# Mutations in an antibody Fv modelled against a THUMP domain protein

## Sequences and site

Target, a THUMP domain-containing protein from Pyrodictiaceae: MQRLCKQLFNLIVVFEPRWGARSRVERFLSSLTRYSIFGSSQHVLFLRLYEDPFKFVEKNCEKFVNEPFLLRIIPVDIVCQPKTSMFAREACRILSEKVLEGDKIAIRVEGSIVDVDVKKKLHKLDVVNAIVASCEKKYSVDLTNPTIIVLVKSVSVYGGSQKYVAISVVRPNQIYSRNSSRLTCLSP

Starting Fv: VH: EVQLVQSGAEVKKPGESLRISCKGSGYTFTDDDIEWVRQMPGKGLEWMGDIIPVVSFITYSPSFQGHVTISADKSISTAYLQWSSLKASDTAMYYCARQGDDLYEVADYWGQGTLVTVSS VL: DIVMTQTPLSLPVTPGEPASISCKSSQSSLYSNYRRRRLTWYLQKPGQSPQLLIYWGSNRFSGVPDRFSGSGSGTDFTLKISRVEAEDVGVYYCQNTLNIPHTFGQGTKLEIK

Modelled complex:
């Protein structure tokens, strides 16, 4: 049976939809770290960083503002096929490995997930409930001020021909977003 | 039972090409990644790179990038390690290993090794 | 690249006595995500391929005797053998897979006195 979750890429990079932005962002990233390009879509790169992507974001957060074409950097723990039972189980396993006493969690879903078994678009709450049901341990929840976030992101690679679910269990200082309405490693 | 069976020992001269193989059986080949490890005579283990057969994505150790080619033919459950021009310094034992589905970059089963000897 | 330093490089042991092998990485998990989890121990017996002993820092692989244990966190990891047996002879390697390239320690040759 084909394995449904793998470490295909460990970083998602979102850049400005402008001419030359990809090349400029690639040069900027190459000045900071080593990586292979797993794939891309219109304004997104999917990278395999050769170092810990979570530490990479934390270490370089203040430098990211100096590249205005760079919009978002998301470290990724694992990449799954869009099979809810599987990626929900993996999300819980990773959370259990990272959570500390006193942590308050939030689960956030980005994008639309079409489950391979149900063959229908899932409601975000169904994804959240599936993850909660897969976790044997109960965790403290804080949707407004979480200390740790389970981010479930639907992604398309190769111009939409391949769809995945990226799972990231992140602390606020481990994700970069230029958009101030999102969590970012620059926030106090 | 999971097995990785490698091609036989090779004796080559500098400048010759070579492809050695690693055939997986007892599991679904595309489920797990294959890595290659070099052991020079009397030395320790060196990670060379890996391949994700289902998507044909290859990552090389920087030390081996451009010096070897990793590939796979999933129709026959076989991974390959290849040189276009061997050097005497390529004399070593070469292992393939499977990164298990549940073990995250952990080599749970290893091939028996292929000894490559390069001398004039 | 992460450098993995093993000590000792040679470990003569009397059968029945304990053994301990240290593995230190040049980079630590500075942030809780990957403290000791990407650390693996292998044994290469004389004339054989490496075999998996301990994965994720402390988990014994199927069939590995419980006299083997792994521990540690951050940069410092230890493999312990509570009572060495003759079949334990070989070279022990730690490996870090947090970064690419994945790197092995230099090896610790365990031998019977």
């Amino acid at each position: 049976m084909q394995r449904l979750c793998k470490q295909l890429f460990n970083l998602i990079v979102v850049f400005e939809p402008r001419w030359g932005a990809r090349s400029r962002v690639e040069r900027f990233l190459s000045s900071l770290t080593r990586y292979s390009i797993f794939g891309s879509s219109q304004h997104v790169l999917f990278l395999r960083l050769y170092e810990d992507p979570f530490k990479f974001v934390e270490k370089n957060c203040e430098k990211f503002v100096n590249e205005p074409f760079l919009l978002r950097i998301i470290p990724v723990d694992i990449v799954c096929q869009p099979k809810t039972s599987m990626f929900a189980r993996e999300a819980c396993r990773i959370l259990s490995e990272k959570v500390l006493e006193g942590d308050k969690i939030a689960i956030r879903v980005e994008g639309s997930i079409v489950d391979v078994d149900v063959k229908k678009k899932l409601h975000k709450l169904d994804v959240v409930n599936a993850i909660v049901a897969s976790c044997e341990k109960k965790y403290s929840v804080d949707l407004t001020n979480p200390t740790i976030i389970v981010l479930v992101k639907s992604v398309s690679v190769y111009g939409g021909s391949q769809k995945y679910v990226a799972i990231s269990v992140v602390r606020p200082n481990q994700i970069y977003s230029r958009n101030s309405s999102r969590l970012t490693c620059l926030s106090p | 039972e999971v097995q990785l069976v490698q091609s036989g020992a090779e004796v080559k001269k500098p400048g010759e090409s070579l492809r050695i193989s690693c055939k997986g059986s007892g599991y679904t080949f595309t489920d797990d990644d294959i890595e290659w490890v070099r052991q020079m005579p009397g030395k320790g283990l060196e990670w060379m790179g890996d391949i994700i057969p289902v998507v044909s994505f290859i990552t090389y150790s920087p030390s081996f990038q451009g010096h070897v080619t990793i590939s796979a033919d999933k129709s026959i459950s076989t991974a390959y390690l290849q040189w276009s021009s061997l050097k005497a310094s390529d004399t070593a034992m070469y292992y393939c290993a499977r990164q298990g589905d549940d073990l995250y970059e952990v080599a749970d089963y290893w091939g028996q090794g292929t000894l490559v000897t390069v001398s004039s | 690249d992460i450098v993995m330093t093993q000590t000792p490089l040679s470990l003569p042991v009397t059968p029945g006595e304990p053994a301990s092998i240290s593995c230190k990485s040049s980079q630590s998990s500075l942030y809780s995500n990957y403290r000791r989890r990407r650390l693996t121990w292998y044994l290469q017996k004389p004339g054989q391929s490496p075999q998996l002993l301990i994965y994720w820092g402390s988990n014994r692989f199927s069939g590995v005797p419980d006299r083997f244990s792994g521990s540690g966190s951050g940069t410092d990891f230890t493999l312990k053998i509570s009572r060495v047996e003759a079949e334990d002879v070989g070279v022990y390697y730690c490996q870090n897979t947090l970064n690419i390239p994945h790197t092995f320690g230099q090896g610790t040759k365990l031998e019977i006195k």

Residues are numbered sequentially along each chain. Every structure, gain, loss and neutral effect described here was estimated by computation, not measured.

In the starting complex, aspartates of heavy CDR-H1 and CDR-H3 faced the target's basic N-terminal loop at Arg3 and Lys6. CDR-H2 covered target strand residues Ser36 to Phe38 and Arg48. Light CDR-L3 lay along the target loop from Tyr50 to Asp52, and CDR-L1 reached the target helices bearing Lys55 and Lys98. Each mutant was compared with the working design, the best obtained up to that point.

## Heavy F57P

Heavy F57P was predicted to bind far worse. Heavy Phe57, in CDR-H2, had rested against target Ser36, Ile37, Phe38 and Arg48, and the mutant could not be placed reliably. Proline lacks the broad aromatic face and constrains the backbone, either of which could have disrupted this patch.

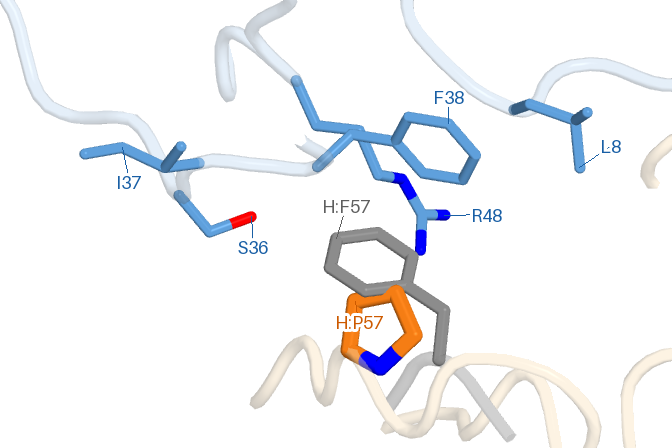
Heavy F57P, with the old side chain in gray, the new one in orange, and target Leu8, Ser36, Ile37, Phe38 and Arg48 in blue. Each close-up shows one of several predicted models, with close polar atoms joined by dashes; the description keeps to bonds found in a majority of the models.

## Heavy F57Q

Heavy F57Q was a far poorer predicted binder and gave no dependable complex. Glutamine does not restrict the backbone as proline does, so the likely shared cause was loss of the ring that covered the target strands.

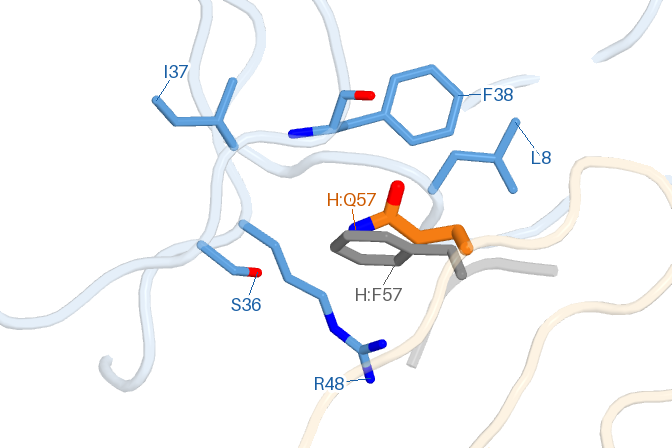
Heavy F57Q beside target Ser36, Ile37, Phe38 and Arg48.

## Heavy D31E/heavy D101G/light N33V

Heavy D31E/heavy D101G/light N33V was predicted to bind far worse. Heavy Asp31 had hydrogen-bonded to the backbone of target Gln2 and Arg3, heavy Asp101 had formed a salt bridge with that arginine, and light Asn33 had leaned on target Lys98. The mutant's placement was uncertain. Lengthening one acid and removing the other may have loosened the hold on the N-terminal loop, but no mutation was isolated.

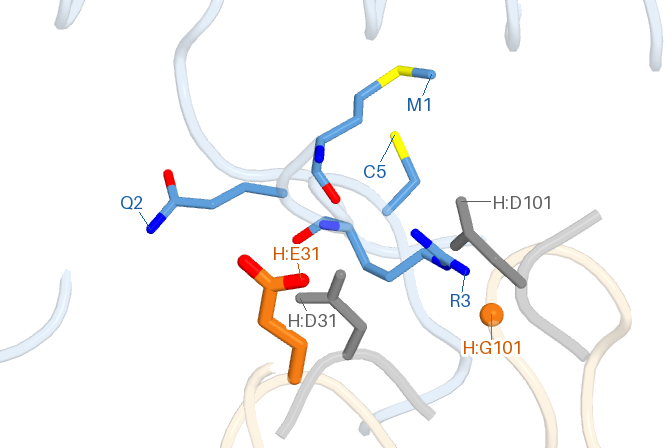
Heavy D31E/D101G with target Met1, Gln2, Arg3 and Cys5.

## Heavy I52W/heavy Y104V/light I100L

Heavy I52W/heavy Y104V/light I100L gave a far poorer predicted binder with no well-defined pose. Heavy Ile52 had sat against target Lys6 and Leu8, and heavy Tyr104 had hydrogen-bonded to target Arg93. Light Ile100 had contacted target Arg48 and Tyr50, pairing with the latter's backbone. Crowding by tryptophan, loss of the tyrosine hydroxyl and leucine's different branching were all possible causes.

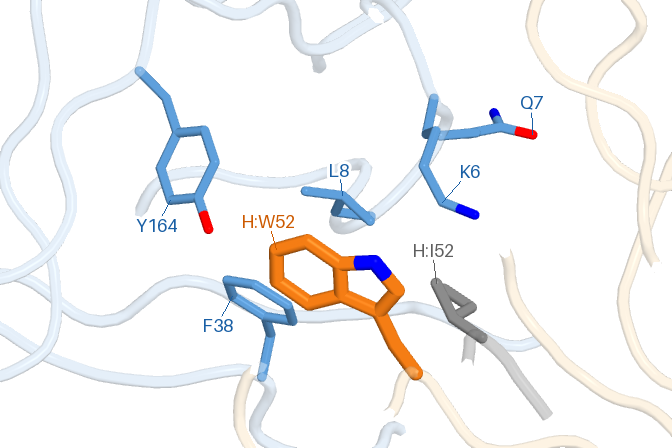
Heavy I52W with target Lys6, Gln7, Leu8, Phe38 and Tyr164.

## Heavy D31S/heavy D101T/light N33Q

The heavy D31S/heavy D101T/light N33Q mutant was predicted to bind far worse. Heavy Ser31 still hydrogen-bonded to the target backbone, now at Met1 and Gln2. Heavy Thr101 made a backbone hydrogen bond to target Arg3 in place of the salt bridge, and light Gln33 only grazed target Glu97, Lys98 and Leu100. Less negative charge beside a basic loop was a plausible cause, although the mutations were not separated.

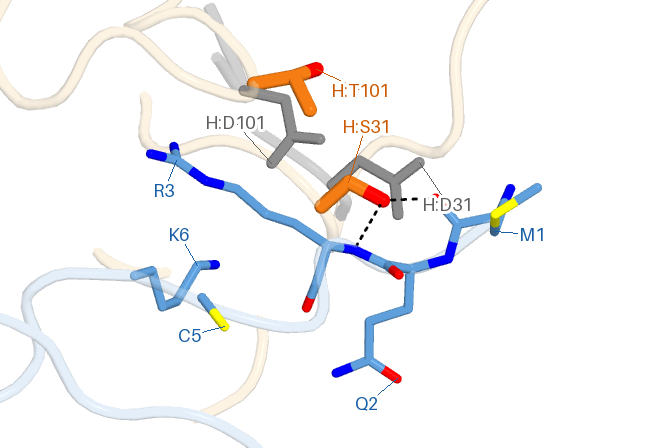
Heavy D31S/D101T with target Met1, Gln2, Arg3 and Lys6.

## Light N33G

Light N33G was a better predicted binder and became the working design. Light Asn33 had rested on target Lys98, which the glycine scarcely reached, but its CDR-L1 neighbours gained contacts. Light Tyr31 met target Phe54, light Tyr34 lay against target Lys98, and light Arg35 hydrogen-bonded to the backbone of target Glu97. Glycine's small size and flexibility probably let the loop settle against the helices.

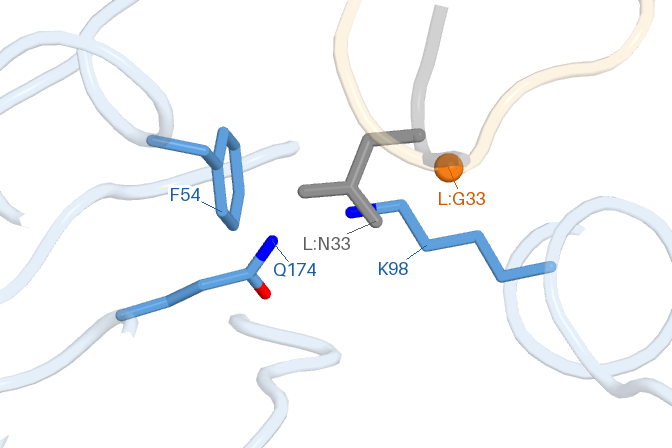
Light N33G with target Phe54, Lys98 and Gln174.

## Light L98G

Light L98G was predicted to bind worse. Light Leu98, in CDR-L3, had only brushed target Asp52, and glycine made no lasting contact. Nearby, light Tyr31 and Ser32 left target Phe54, and light Leu30 lost its backbone hydrogen bond to target Lys55. New hydrogen bonds to the backbone of target Gln2 and Glu97 did not compensate. The leucine may therefore have supported CDR-L1.

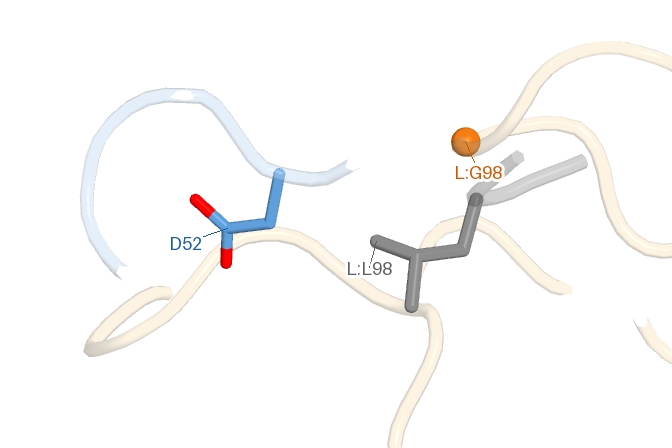
Light L98G with target Asp52.

## Heavy F57E

Heavy F57E was a far poorer predicted binder, and its position on the target was unresolved. Glutamate might have paired with target Arg48, but heavy Asp50 already did so. As with proline and glutamine, the result suggested a need for a large nonpolar surface against target Ser36 to Phe38.

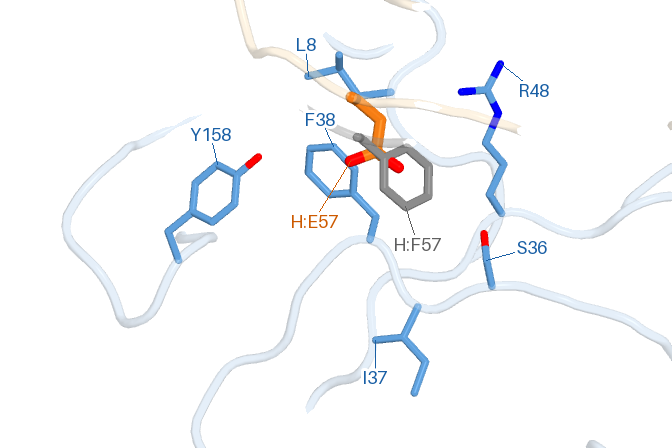
Heavy F57E with target Ser36, Ile37, Phe38, Arg48 and Tyr158.

## Heavy I52R

With heavy I52R, the Fv was predicted to bind far worse, and no trustworthy complex emerged. Isoleucine had offered a compact nonpolar surface to target Lys6 and Leu8. Arginine probably crowded this space, as tryptophan may have, and brought a positive charge close to the lysine.

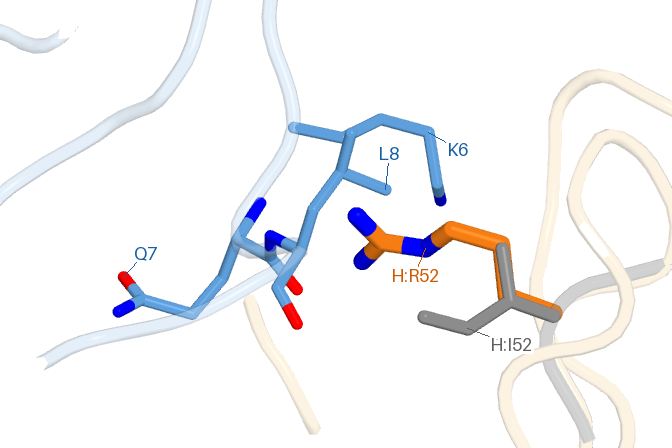
Heavy I52R, overlaid on the working design's pose, with target Lys6, Gln7 and Leu8.

## Light Y34S

Light Y34S was predicted to bind about as well as the working design and was not kept. Light Tyr34 had hydrogen-bonded to target Asp77 and lain against target Ile94, Glu97 and Lys98, whereas serine only skimmed the last two. Light Tyr31 left target Pro53 and took over the bond to target Asp77, which may have offset the loss.

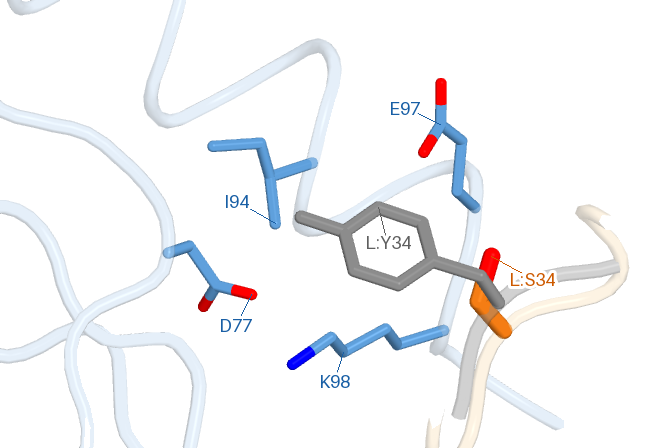
Light Y34S with target Asp77, Ile94, Glu97 and Lys98.

## Light Y31R

Light Y31R was predicted to bind better and was carried forward. The tyrosine had covered target Asp52, Pro53 and Phe54, while arginine made only glancing contact with target Gln7 and Asp52. These contacts did not explain the gain, although longer-range attraction to target acids such as Asp52 may have contributed.

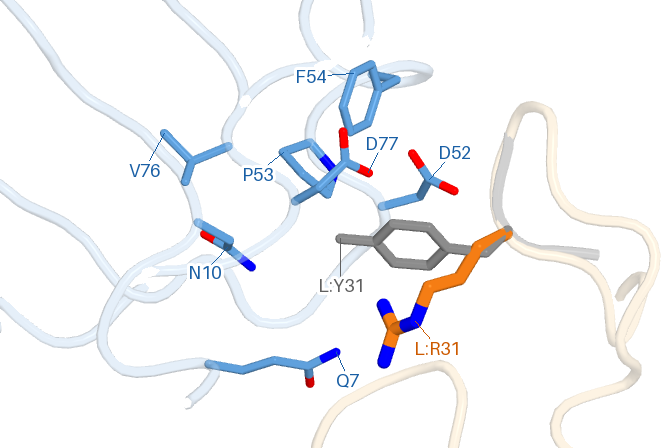
Light Y31R with target Gln7, Asp52, Pro53, Phe54 and Asp77.

## Heavy D33W/light G33S/light N99Y

Heavy D33W/light G33S/light N99Y was a poorer predicted binder. Heavy Trp33 gave up the aspartate's salt bridge to target Lys6, instead contacting target Leu8 and Arg48 and hydrogen-bonding to the backbone of target Gln7. Light Ser33 remained at the margin, and light Tyr99 kept the contact with target Glu51.

The Fv shifted: heavy Asp32 gained salt bridges to target Arg3 and Lys6, but CDR-L1 lost hydrogen bonds to target Asp52 and Lys55. Tryptophan's bulk or the loss of glycine's flexibility could have been responsible.

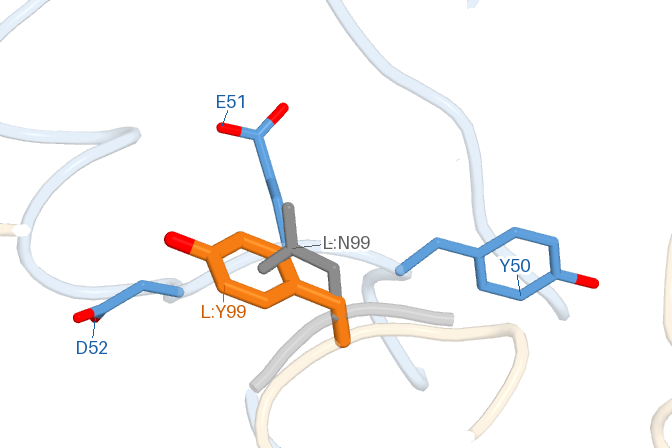
Light N99Y with target Tyr50, Glu51 and Asp52.

## Heavy I58T/heavy Q99N/light N59T

Heavy I58T/heavy Q99N/light N59T was a better predicted binder, and all three mutations entered the working design. These positions, in CDR-H2, CDR-H3 and CDR-L2 respectively, had no persistent target contact before or after. However, heavy Asp102 gained a salt bridge to target Arg93, heavy Leu103 a backbone hydrogen bond to target Gln7, and heavy Tyr104 a hydrogen bond to target Glu97. The mutations appeared to act indirectly by repositioning CDR-H3.

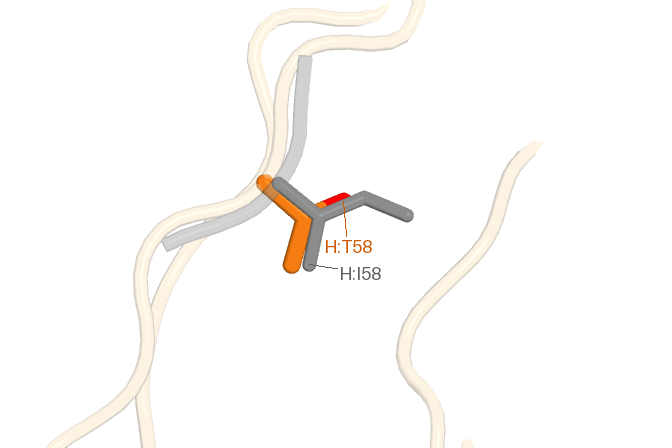
Heavy I58T, with no target residue near enough to be drawn.

## Heavy N99Q/light R31Y/light T59N

Heavy N99Q/light R31Y/light T59N, which restored three starting residues, was predicted to bind worse and was discarded. Light Tyr31 again covered target Asp52 to Phe54, while the other two positions stayed off the target. The recently gained CDR-H3 bonds to target Gln7, Arg93 and Glu97 disappeared. Heavy Thr58 thus seemed insufficient to maintain them, but the effects of the individual reversions could not be distinguished.

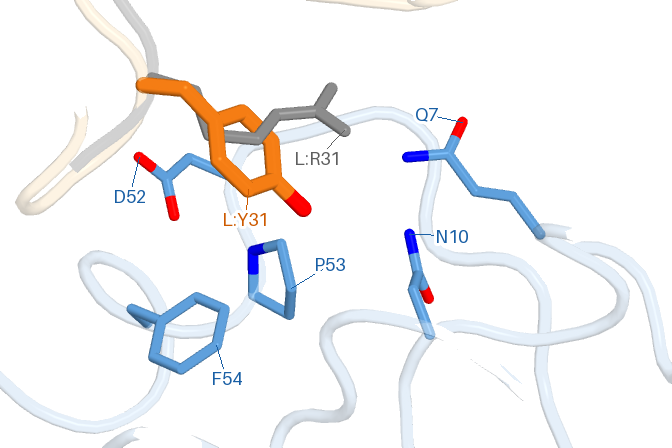
Light R31Y with target Gln7, Asp52, Pro53 and Phe54.

## The final design and what the target favored

The best design carried heavy I58T/Q99N and light Y31R/N33G/N59T. It was predicted to bind far better than the starting Fv, and its interface was modelled with confidence.

Final Fv: VH: EVQLVQSGAEVKKPGESLRISCKGSGYTFTDDDIEWVRQMPGKGLEWMGDIIPVVSFTTYSPSFQGHVTISADKSISTAYLQWSSLKASDTAMYYCARNGDDLYEVADYWGQGTLVTVSS VL: DIVMTQTPLSLPVTPGEPASISCKSSQSSLRSGYRRRRLTWYLQKPGQSPQLLIYWGSTRFSGVPDRFSGSGSGTDFTLKISRVEAEDVGVYYCQNTLNIPHTFGQGTKLEIK

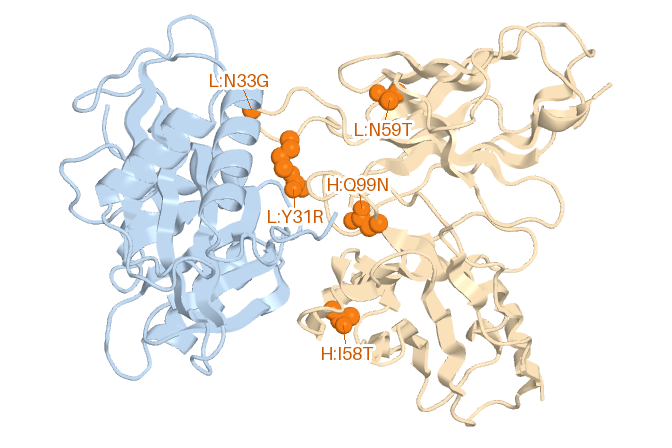
The final complex, with the target in pale blue, the Fv in pale orange and the mutated side chains as orange spheres.

On the heavy chain, the predictions favored an aromatic ring at position 57 against the target strands and a compact hydrophobic residue at 52 beside target Lys6 and Leu8. Around these, acids at heavy 32, 33, 50 and 102 paired with target Arg3, Lys6, Arg48 and Arg93, respectively. Light Ile100 supplied nonpolar contact and backbone pairing at target Tyr50.

The predicted gains came from residues with little direct contact: glycine at light 33, arginine at light 31, and heavy Thr58, heavy Asn99 and light Thr59 as a group. Light 34 tolerated either tyrosine or serine.

The predictions argued against proline or polar replacements at heavy 57, arginine at heavy 52 and glycine at light 98. Less certainly, because they were tested only in combinations, they also disfavored tryptophan at heavy 52 and replacing the aspartates at heavy 31, 33 and 101 near the target's basic N-terminal loop.